# A nanobody against a DUF503 protein

The binder covered a patch of β-strands and neighboring loops on a DUF503 domain-containing protein from Actinomycetota, a surface that mixes aromatic side chains, charged groups and exposed backbone.

Target sequence, possibly one domain of the protein: MFIGVARYEIFIPASGSLKDKRQVLRAISSAVRNKFNVAIAEVDYQDLWQRAAFGVSCVAESGGHCRRVLQEVEKAIARSSLDGAEIVGRSIEVLSFEDLEP

Starting nanobody: QVQLVESGGGLVQPGGSLRLSCVDSRSILSSYINNWYRQAPGKERELVAALSPLGNTAYADSVKGRFTISRDNAKNTVYLQMRDLKPEDTAVYYCNLFLFGRGSYDPWGQGTQVTVSS

Here is the predicted structure of the unmutated complex.
């Protein structure tokens, strides 16, 4: 069993408030949840309106499958924003179940 | 250790203009989000403007249409052009880089004082 995790760092153009940001993030989260069987959440920068960090996780039978799913999630994040969240950073890790053992 | 130096502040009358400069000794501005913050006495520091690596901008609602952030990569300098200044714009202005990764911000420098008074 493999676990894929990703952190996507996003710049939010034309945002001027946390209210604007929440609208953008809600649209992104909804688009991702509708297309993919993944967990997605805002994991950093909650007090900033010009940026966000999304954490995304998935499980699959192979590391290659996890990577493919996370790559498609990235494309969906880039496409689902209303005039473009800019992905400014990405970090992807794939772990086997044995790597989680004490 | 301060890696960004702000300048260009001063005393202006309402309706006036100033251009703030922020020089980066590391020549890395184009790789990171460039930010301008301000802090008025007794208030929390607030983001005013941001410029992304691709050149996209974001502005606080209070300054939209009056302030413009820009960058000159050849001079390792980010600017904040302020127009139609108001008394509520009075603050110390700071530039900062987001260096990516959790908790990766530059240390705050001394900033540059902007005072809008008649």
């Amino acid at each position: 069993m493999f676990i894929g995790v990703a952190r996507y760092e996003i710049f939010i153009p034309a945002s001027g408030s946390l209210k604007d940001k929440r609208q953008v993030l809600r649209a992104i989260s909804s688009a991702v949840r509708n297309k993919f069987n993944v967990a997605i959440a805002e994991v950093d920068y909650q007090d900033l309106w010009q940026r966000a960090a999304f954490g995304v996780s998935c499980v699959a039978e192979s590391g290659g499958h996890c990577r493919r799913v996370l790559q498609e999630v990235e494309k969906a994040i880039a496409r689902s924003s209303l005039d473009g969240a800019e992905i400014v950073g990405r970090s992807i890790e794939v772990l086997s179940f044995e790597d989680l053992e004490p | 250790q301060v890696q960004l130096v702000e300048s260009g502040g001063g005393l202006v009358q309402p309706g006036g203009s100033l251009r703030l400069s922020c020089v980066d000794s590391r020549s890395i501005l184009s790789s990171y989000i460039n930010n301008w913050y301000r802090q008025a006495p007794g208030k929390e520091r607030e983001l005013v403007a941001a410029l992304s690596p691709l050149g996209n901008t974001a502005y606080a609602d209070s300054v939209k249409g009056r302030f413009t952030i820009s960058r000159d990569n050849a001079k390792n300098t980010v600017y904040l052009q302020m127009r139609d200044l108001k008394p509520e714009d009075t603050a110390v202005y700071y530039c900062n880089l987001f260096l990516f990764g959790r908790g990766s911000y530059d240390p705050w420098g001394q900033g540059t004082q902007v005072t809008v008074s008649s």

Numbering is sequential along each chain and follows no antibody scheme. All structures and outcomes here were computed, and none was measured. Each variant was built on the best design so far and compared with it, and every replacement was in the binder.

## CDR2 and CDR3 along the strands

Variant 1 combined L54A and Y59S in CDR2, and predicted binding was essentially unchanged. Like the leucine, A54 packed against target E86 and hydrogen-bonded to it through the backbone, suggesting that a long side chain was unnecessary. Position 59 only grazed target S15, G16 and W49 with either residue. Binder R102 no longer sat near the like charge of target R7, but the starting design remained the best so far.

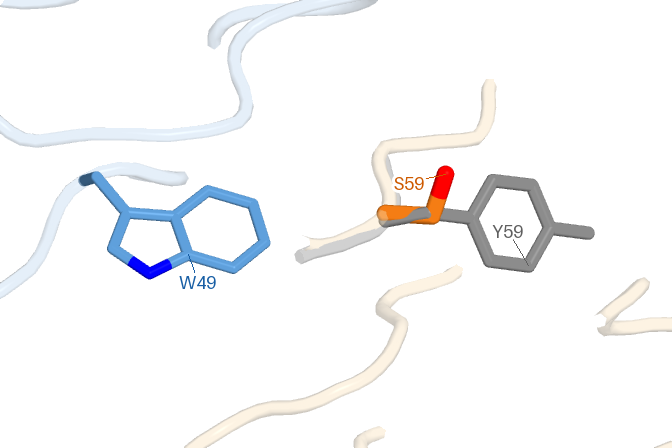
Y59S beside target W49, with the old side chain gray, the new one orange and target residues blue. Only one of the repeated predictions is pictured each time, with dashes for its possible hydrogen bonds; the text goes by what most predictions agree on, which may be fewer bonds.

Variant 2, with S52D and P53I in CDR2 and F98I in CDR3, came out behind in the prediction. It had no reliable pose, so only the old contacts offered clues. S52 had packed on target F11 and hydrogen-bonded to E86, which an aspartate would probably repel. P53 had lain loosely by target E86 and V88, while F98 had rested on Y45 and R51.

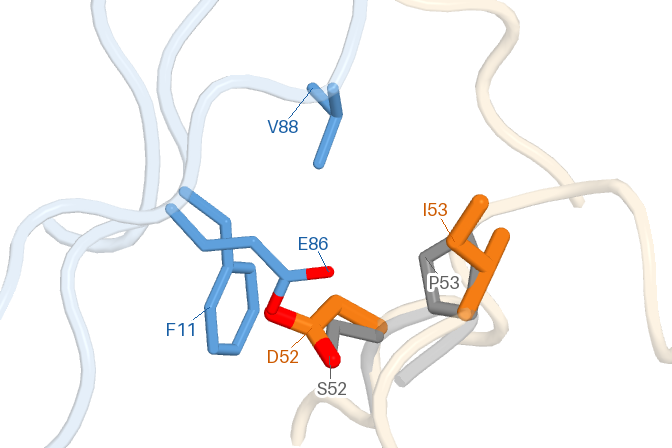
S52D and P53I overlaid on the earlier pose, near target F11, E86 and V88.

For variant 3, carrying T57W, F98S and R102P, predicted affinity was lower. No binding arrangement was well defined. T57 in CDR2 had formed a backbone-to-backbone hydrogen bond with target A14, which a bulky tryptophan might disturb. The CDR3 replacements removed the ring against target Y45 and R51 and the positive charge near R7, and the three effects could not be separated.

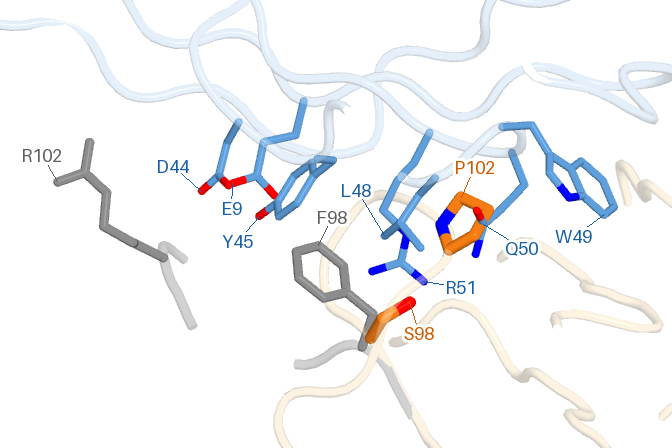
F98S and R102P on the earlier pose, with target residues including E9, Y45 and R51.

In variant 4, I33M in CDR1 with L54N and N56E in CDR2 was computed to be unfavorable. Binder I33 and N56 had both packed on target F11, and L54 and N56 had both hydrogen-bonded to E86. The new pose was uncertain, but exchanging a hydrogen-bond donor at 56 for a negative charge beside E86 was a plausible cause.

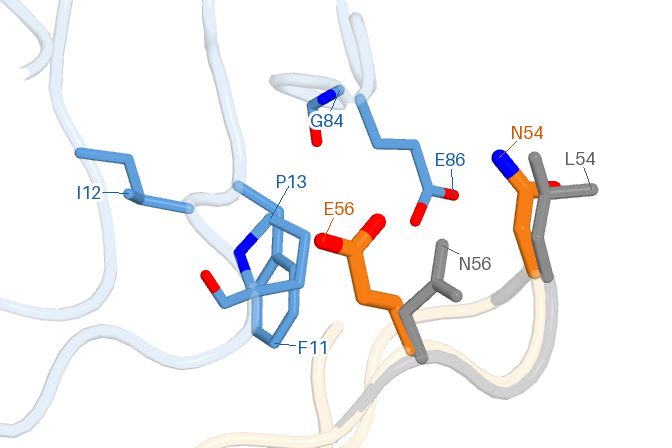
N56E and L54N on the earlier pose, near target F11, P13 and E86.

Variant 5 paired T57W with F100P and was expected to reduce affinity. The proline removed a CDR3 ring that had packed on target V88, while the tryptophan again altered the residue bonded to target A14. With no dependable pose, either could have been responsible.

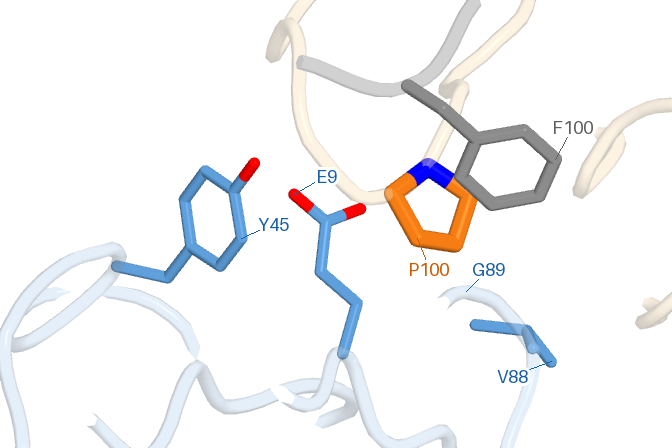
F100P on the earlier pose, among target E9, Y45, V88 and G89.

Predicted binding was also reduced for variant 6, T57I with Y105V, whose placement was unresolved. Y105 in CDR3 had made no lasting contact with the target. Isoleucine resembles threonine in shape but lacks its hydroxyl, so the polarity of position 57 may have mattered, although an indirect effect of Y105V remained possible.

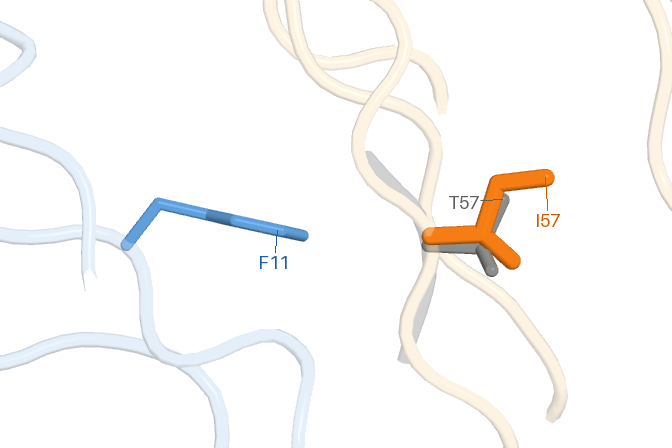
T57I with target F11.

Variant 7 made two conservative CDR3 replacements, F98L and F100Y, and fell behind in the prediction. Leucine gave up the flat ring that had lain on target Y45 and R51, and tyrosine added a hydroxyl to the ring by hydrophobic V88. No trustworthy pose emerged to show which mattered.

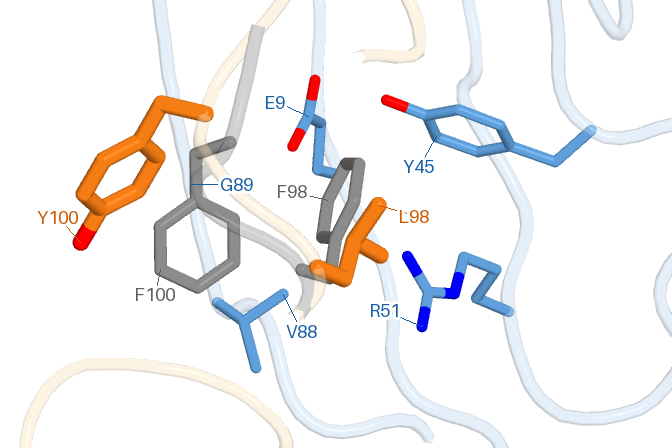
F98L and F100Y on the earlier pose, near target Y45, R51 and V88.

## The F11 surface and the flanking loops

I33M and A58S together, variant 8, gave lower predicted affinity. The complex was poorly defined. Methionine is more flexible than the isoleucine that had packed on target F11, and serine added polarity where A58 in CDR2 had lightly touched F11 and the adjoining loops. Either might have loosened the fit around that ring.

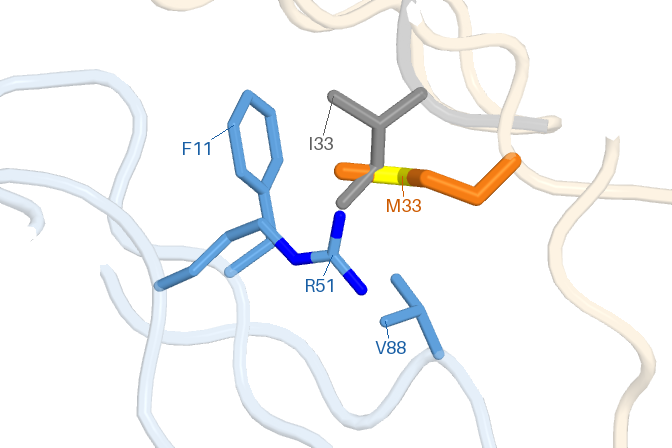
I33M near target F11, R51 and V88.

Variant 9 joined Y59S with F100P and came out ahead in the prediction. S59 still only brushed the target, and P100 touched target E9 and V88 lightly where phenylalanine had packed on V88. Elsewhere, framework D61 gained a backbone-to-backbone hydrogen bond with target G16, and binder R102 was no longer close to target R7. The smaller residues may have let the nanobody settle differently, though neither was tested alone. Both were carried forward.

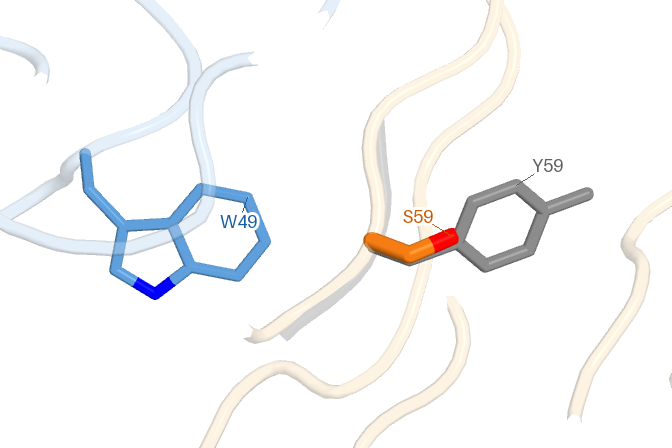
Y59S next to target W49.

Variant 10 introduced S59Y, F98H and Y105G, and predicted affinity was much lower. It restored the large ring at 59, put a more polar ring against target Y45 and R51, and removed a side chain that had skimmed L48 and R51. Glycine may also have loosened CDR3, but the pose was too uncertain to tell.

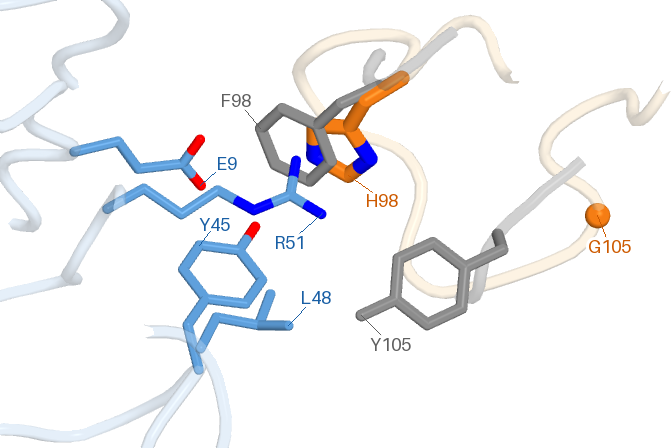
F98H and Y105G on the earlier pose, near target Y45, L48 and R51.

S59D, F98L and G101D, in variant 11, were computed to be strongly unfavorable. No convincing pose was found. G101 in CDR3 had lain beside target E9, where aspartate would add both bulk and a like charge. The variant also put a charge by the target's S15–G16 loop and removed the ring on Y45 and R51.

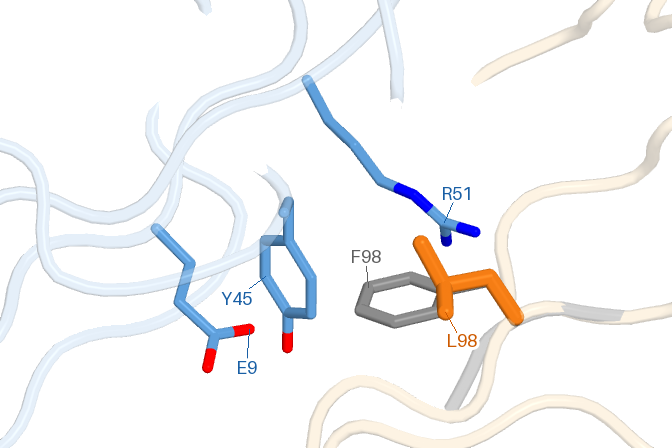
F98L on the earlier pose, with target E9, Y45 and R51.

Variant 12, L54A with T57W, finished far behind in the prediction and lacked a settled pose. L54 had contacted target E86, but alanine had preserved those contacts in variant 1, making tryptophan the likelier cause. T57 had only grazed target F11, P13 and A14 in the best design so far, so it may have mattered more for the shape of CDR2 than for direct contact.

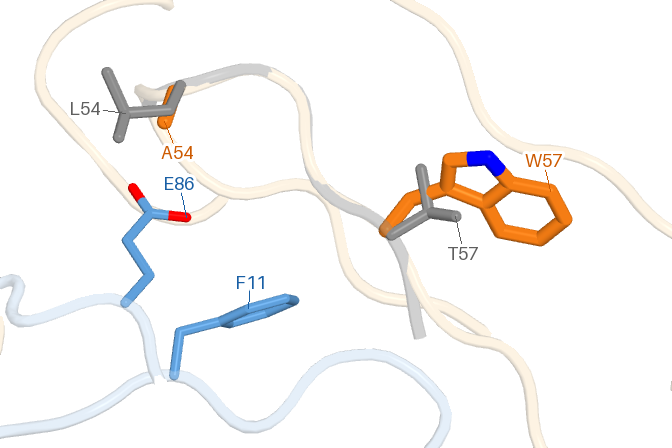
T57W and L54A on the earlier pose, near target F11 and E86.

With A58L and F98D, variant 13 was expected to reduce affinity sharply. Its position on the target was unclear. A58 had by then packed on target F11, probably leaving little room for leucine. Aspartate at 98 could in principle pair with target R51, but it would also lie near the acidic E9.

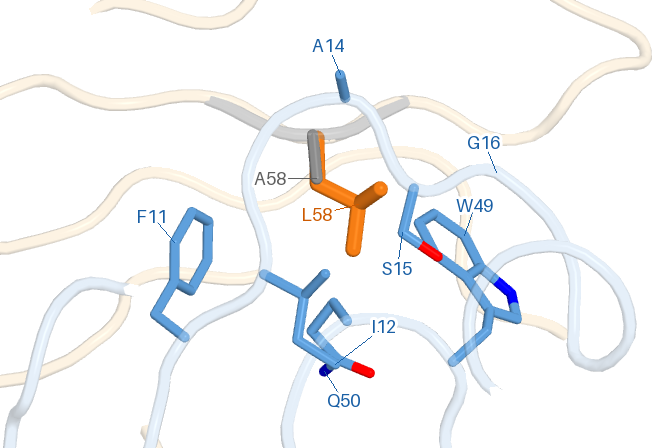
A58L on the earlier pose, among target residues including F11, A14, S15 and W49.

## CDR3 by the target's arginines

Variant 14 brought together L54A, F98S and R102P, and predicted binding was improved. Where F98 had packed on target Y45 and R51, S98 packed on R51 and hydrogen-bonded to it, and the backbone of binder L99 gained a hydrogen bond to R51 too. P102 packed on target R7, whereas the arginine had held no stable contact. A54 kept the contacts with target E86.

A small hydroxyl may suit R51 by accepting a hydrogen bond while letting the CDR3 backbone approach. The same CDR3 pair had lost in variant 3, but on the starting design and alongside T57W. All three replacements were kept, with the credit shared.

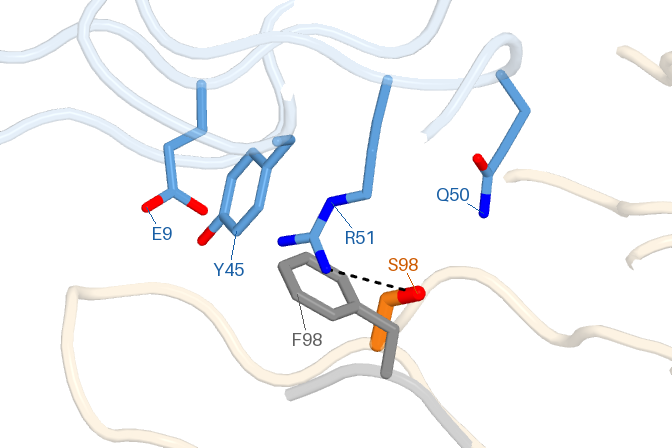
F98S among target E9, Y45, Q50 and R51.

For variant 15, S59Y with P102G, predicted affinity dropped steeply, and no pose was credible. The backbone of S59 had by then been hydrogen-bonded to that of target S15, a close approach that tyrosine might hinder. Glycine removed the proline's packing on target R7 and probably made CDR3 more flexible.

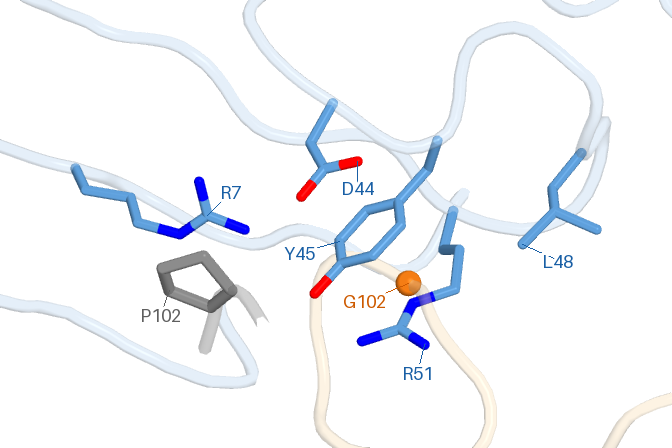
P102G on the earlier pose, near target R7, Y45 and R51.

## In and around the contact loops

Variant 16, with Y32N in CDR1 and L51I in CDR2, was computed to be favorable. Neither residue at 32 held a steady target contact, and I51 only brushed target F11, as leucine had. Binder A58 gained packing on target A14, while I33 lost its packing on V88. These shifts did not clearly explain the gain. The variant became the best design so far.

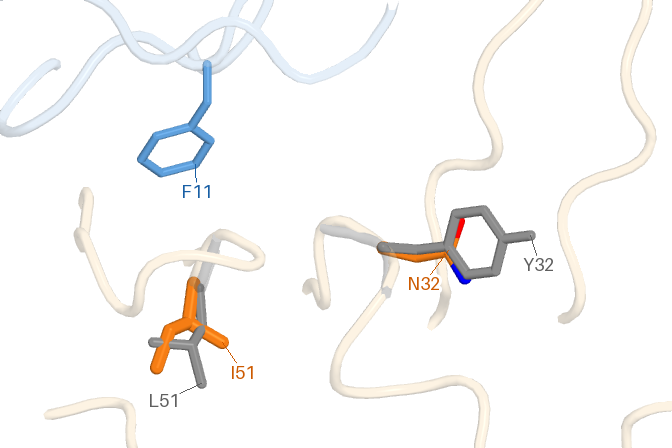
L51I and Y32N with target F11.

Variant 17 carried S52H and N56F, and predicted binding was greatly reduced. S52 and N56 had both packed on target F11 and hydrogen-bonded to E86, with N56 also touching P13. The pose became indeterminate, plausibly because two rings crowded this site and phenylalanine offered E86 no side-chain donor.

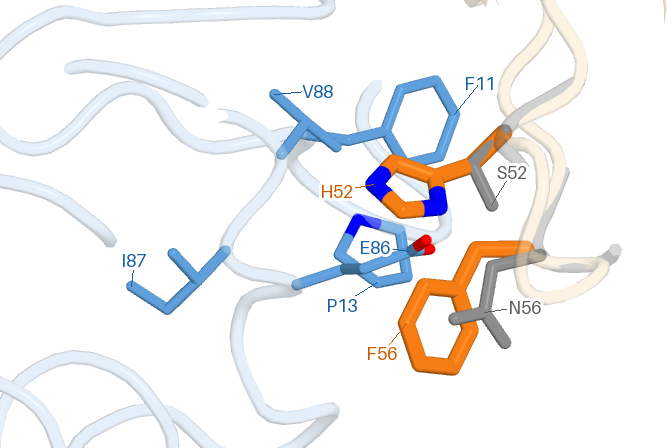
N56F and S52H on the earlier pose, near target F11, P13 and E86.

L99D and D106A in CDR3, variant 18, came out far behind in the prediction, without a reliable pose. L99 had bonded to target R51 through its backbone, and D106 had barely reached that arginine. Moving the negative charge from 106 to 99 may have disturbed the loop shape supporting the bond.

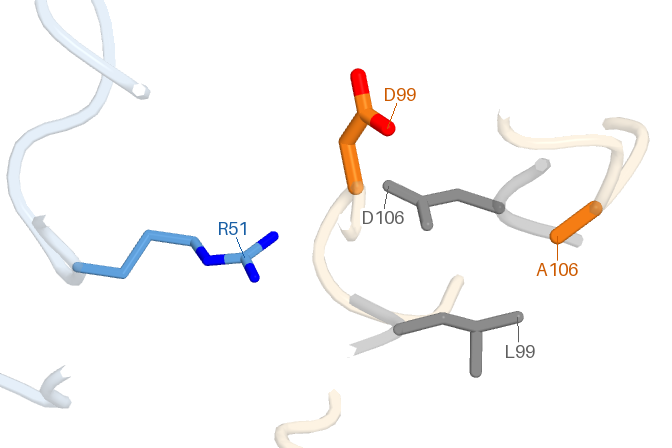
L99D and D106A on the earlier pose, beside target R51.

## The resulting interface

Variant 16 was the best design overall, with a confidently modelled interface and much higher predicted affinity than the start. It carried Y32N, L51I, L54A, Y59S, F98S, F100P and R102P.

Final nanobody: QVQLVESGGGLVQPGGSLRLSCVDSRSILSSNINNWYRQAPGKERELVAAISPAGNTASADSVKGRFTISRDNAKNTVYLQMRDLKPEDTAVYYCNLSLPGPGSYDPWGQGTQVTVSS

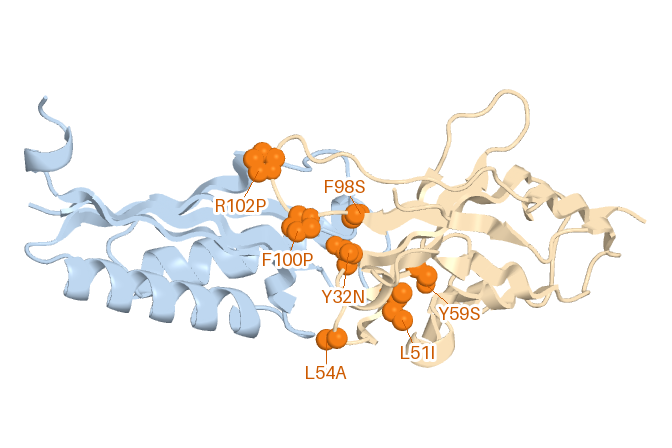
The final complex, with the target pale blue, the binder pale orange and side chains that differ from the start as orange spheres.

## What this target wants from a binder

The predictions favored compact side chains around target F11, supplied by binder I33, A50, S52, N56 and A58. S52 and N56 doubled as neutral hydrogen-bond donors to target E86, while alanine sufficed at 54. The target's A14–G16 loop was held largely by backbone hydrogen bonds from binder T57, S59 and D61, with threonine at 57 and a small neutral residue at 59 preferred. Framework L47 and A60 gave target W49 a nonpolar surface to rest on.

In CDR3, the favored combination was a small hydroxyl at 98 and the backbone of L99 for target R51, glycine at 101 with backbone bonds to target E9 and Y45, and prolines at 100 and 102, the latter against target R7.

The predictions disfavored variants with acidic residues near target E86 or E9, rings at binder 52 or 56, larger side chains at 57 or 58, or glycine at 102 or 105. Because replacements always came in groups, these preferences are inferences from combinations.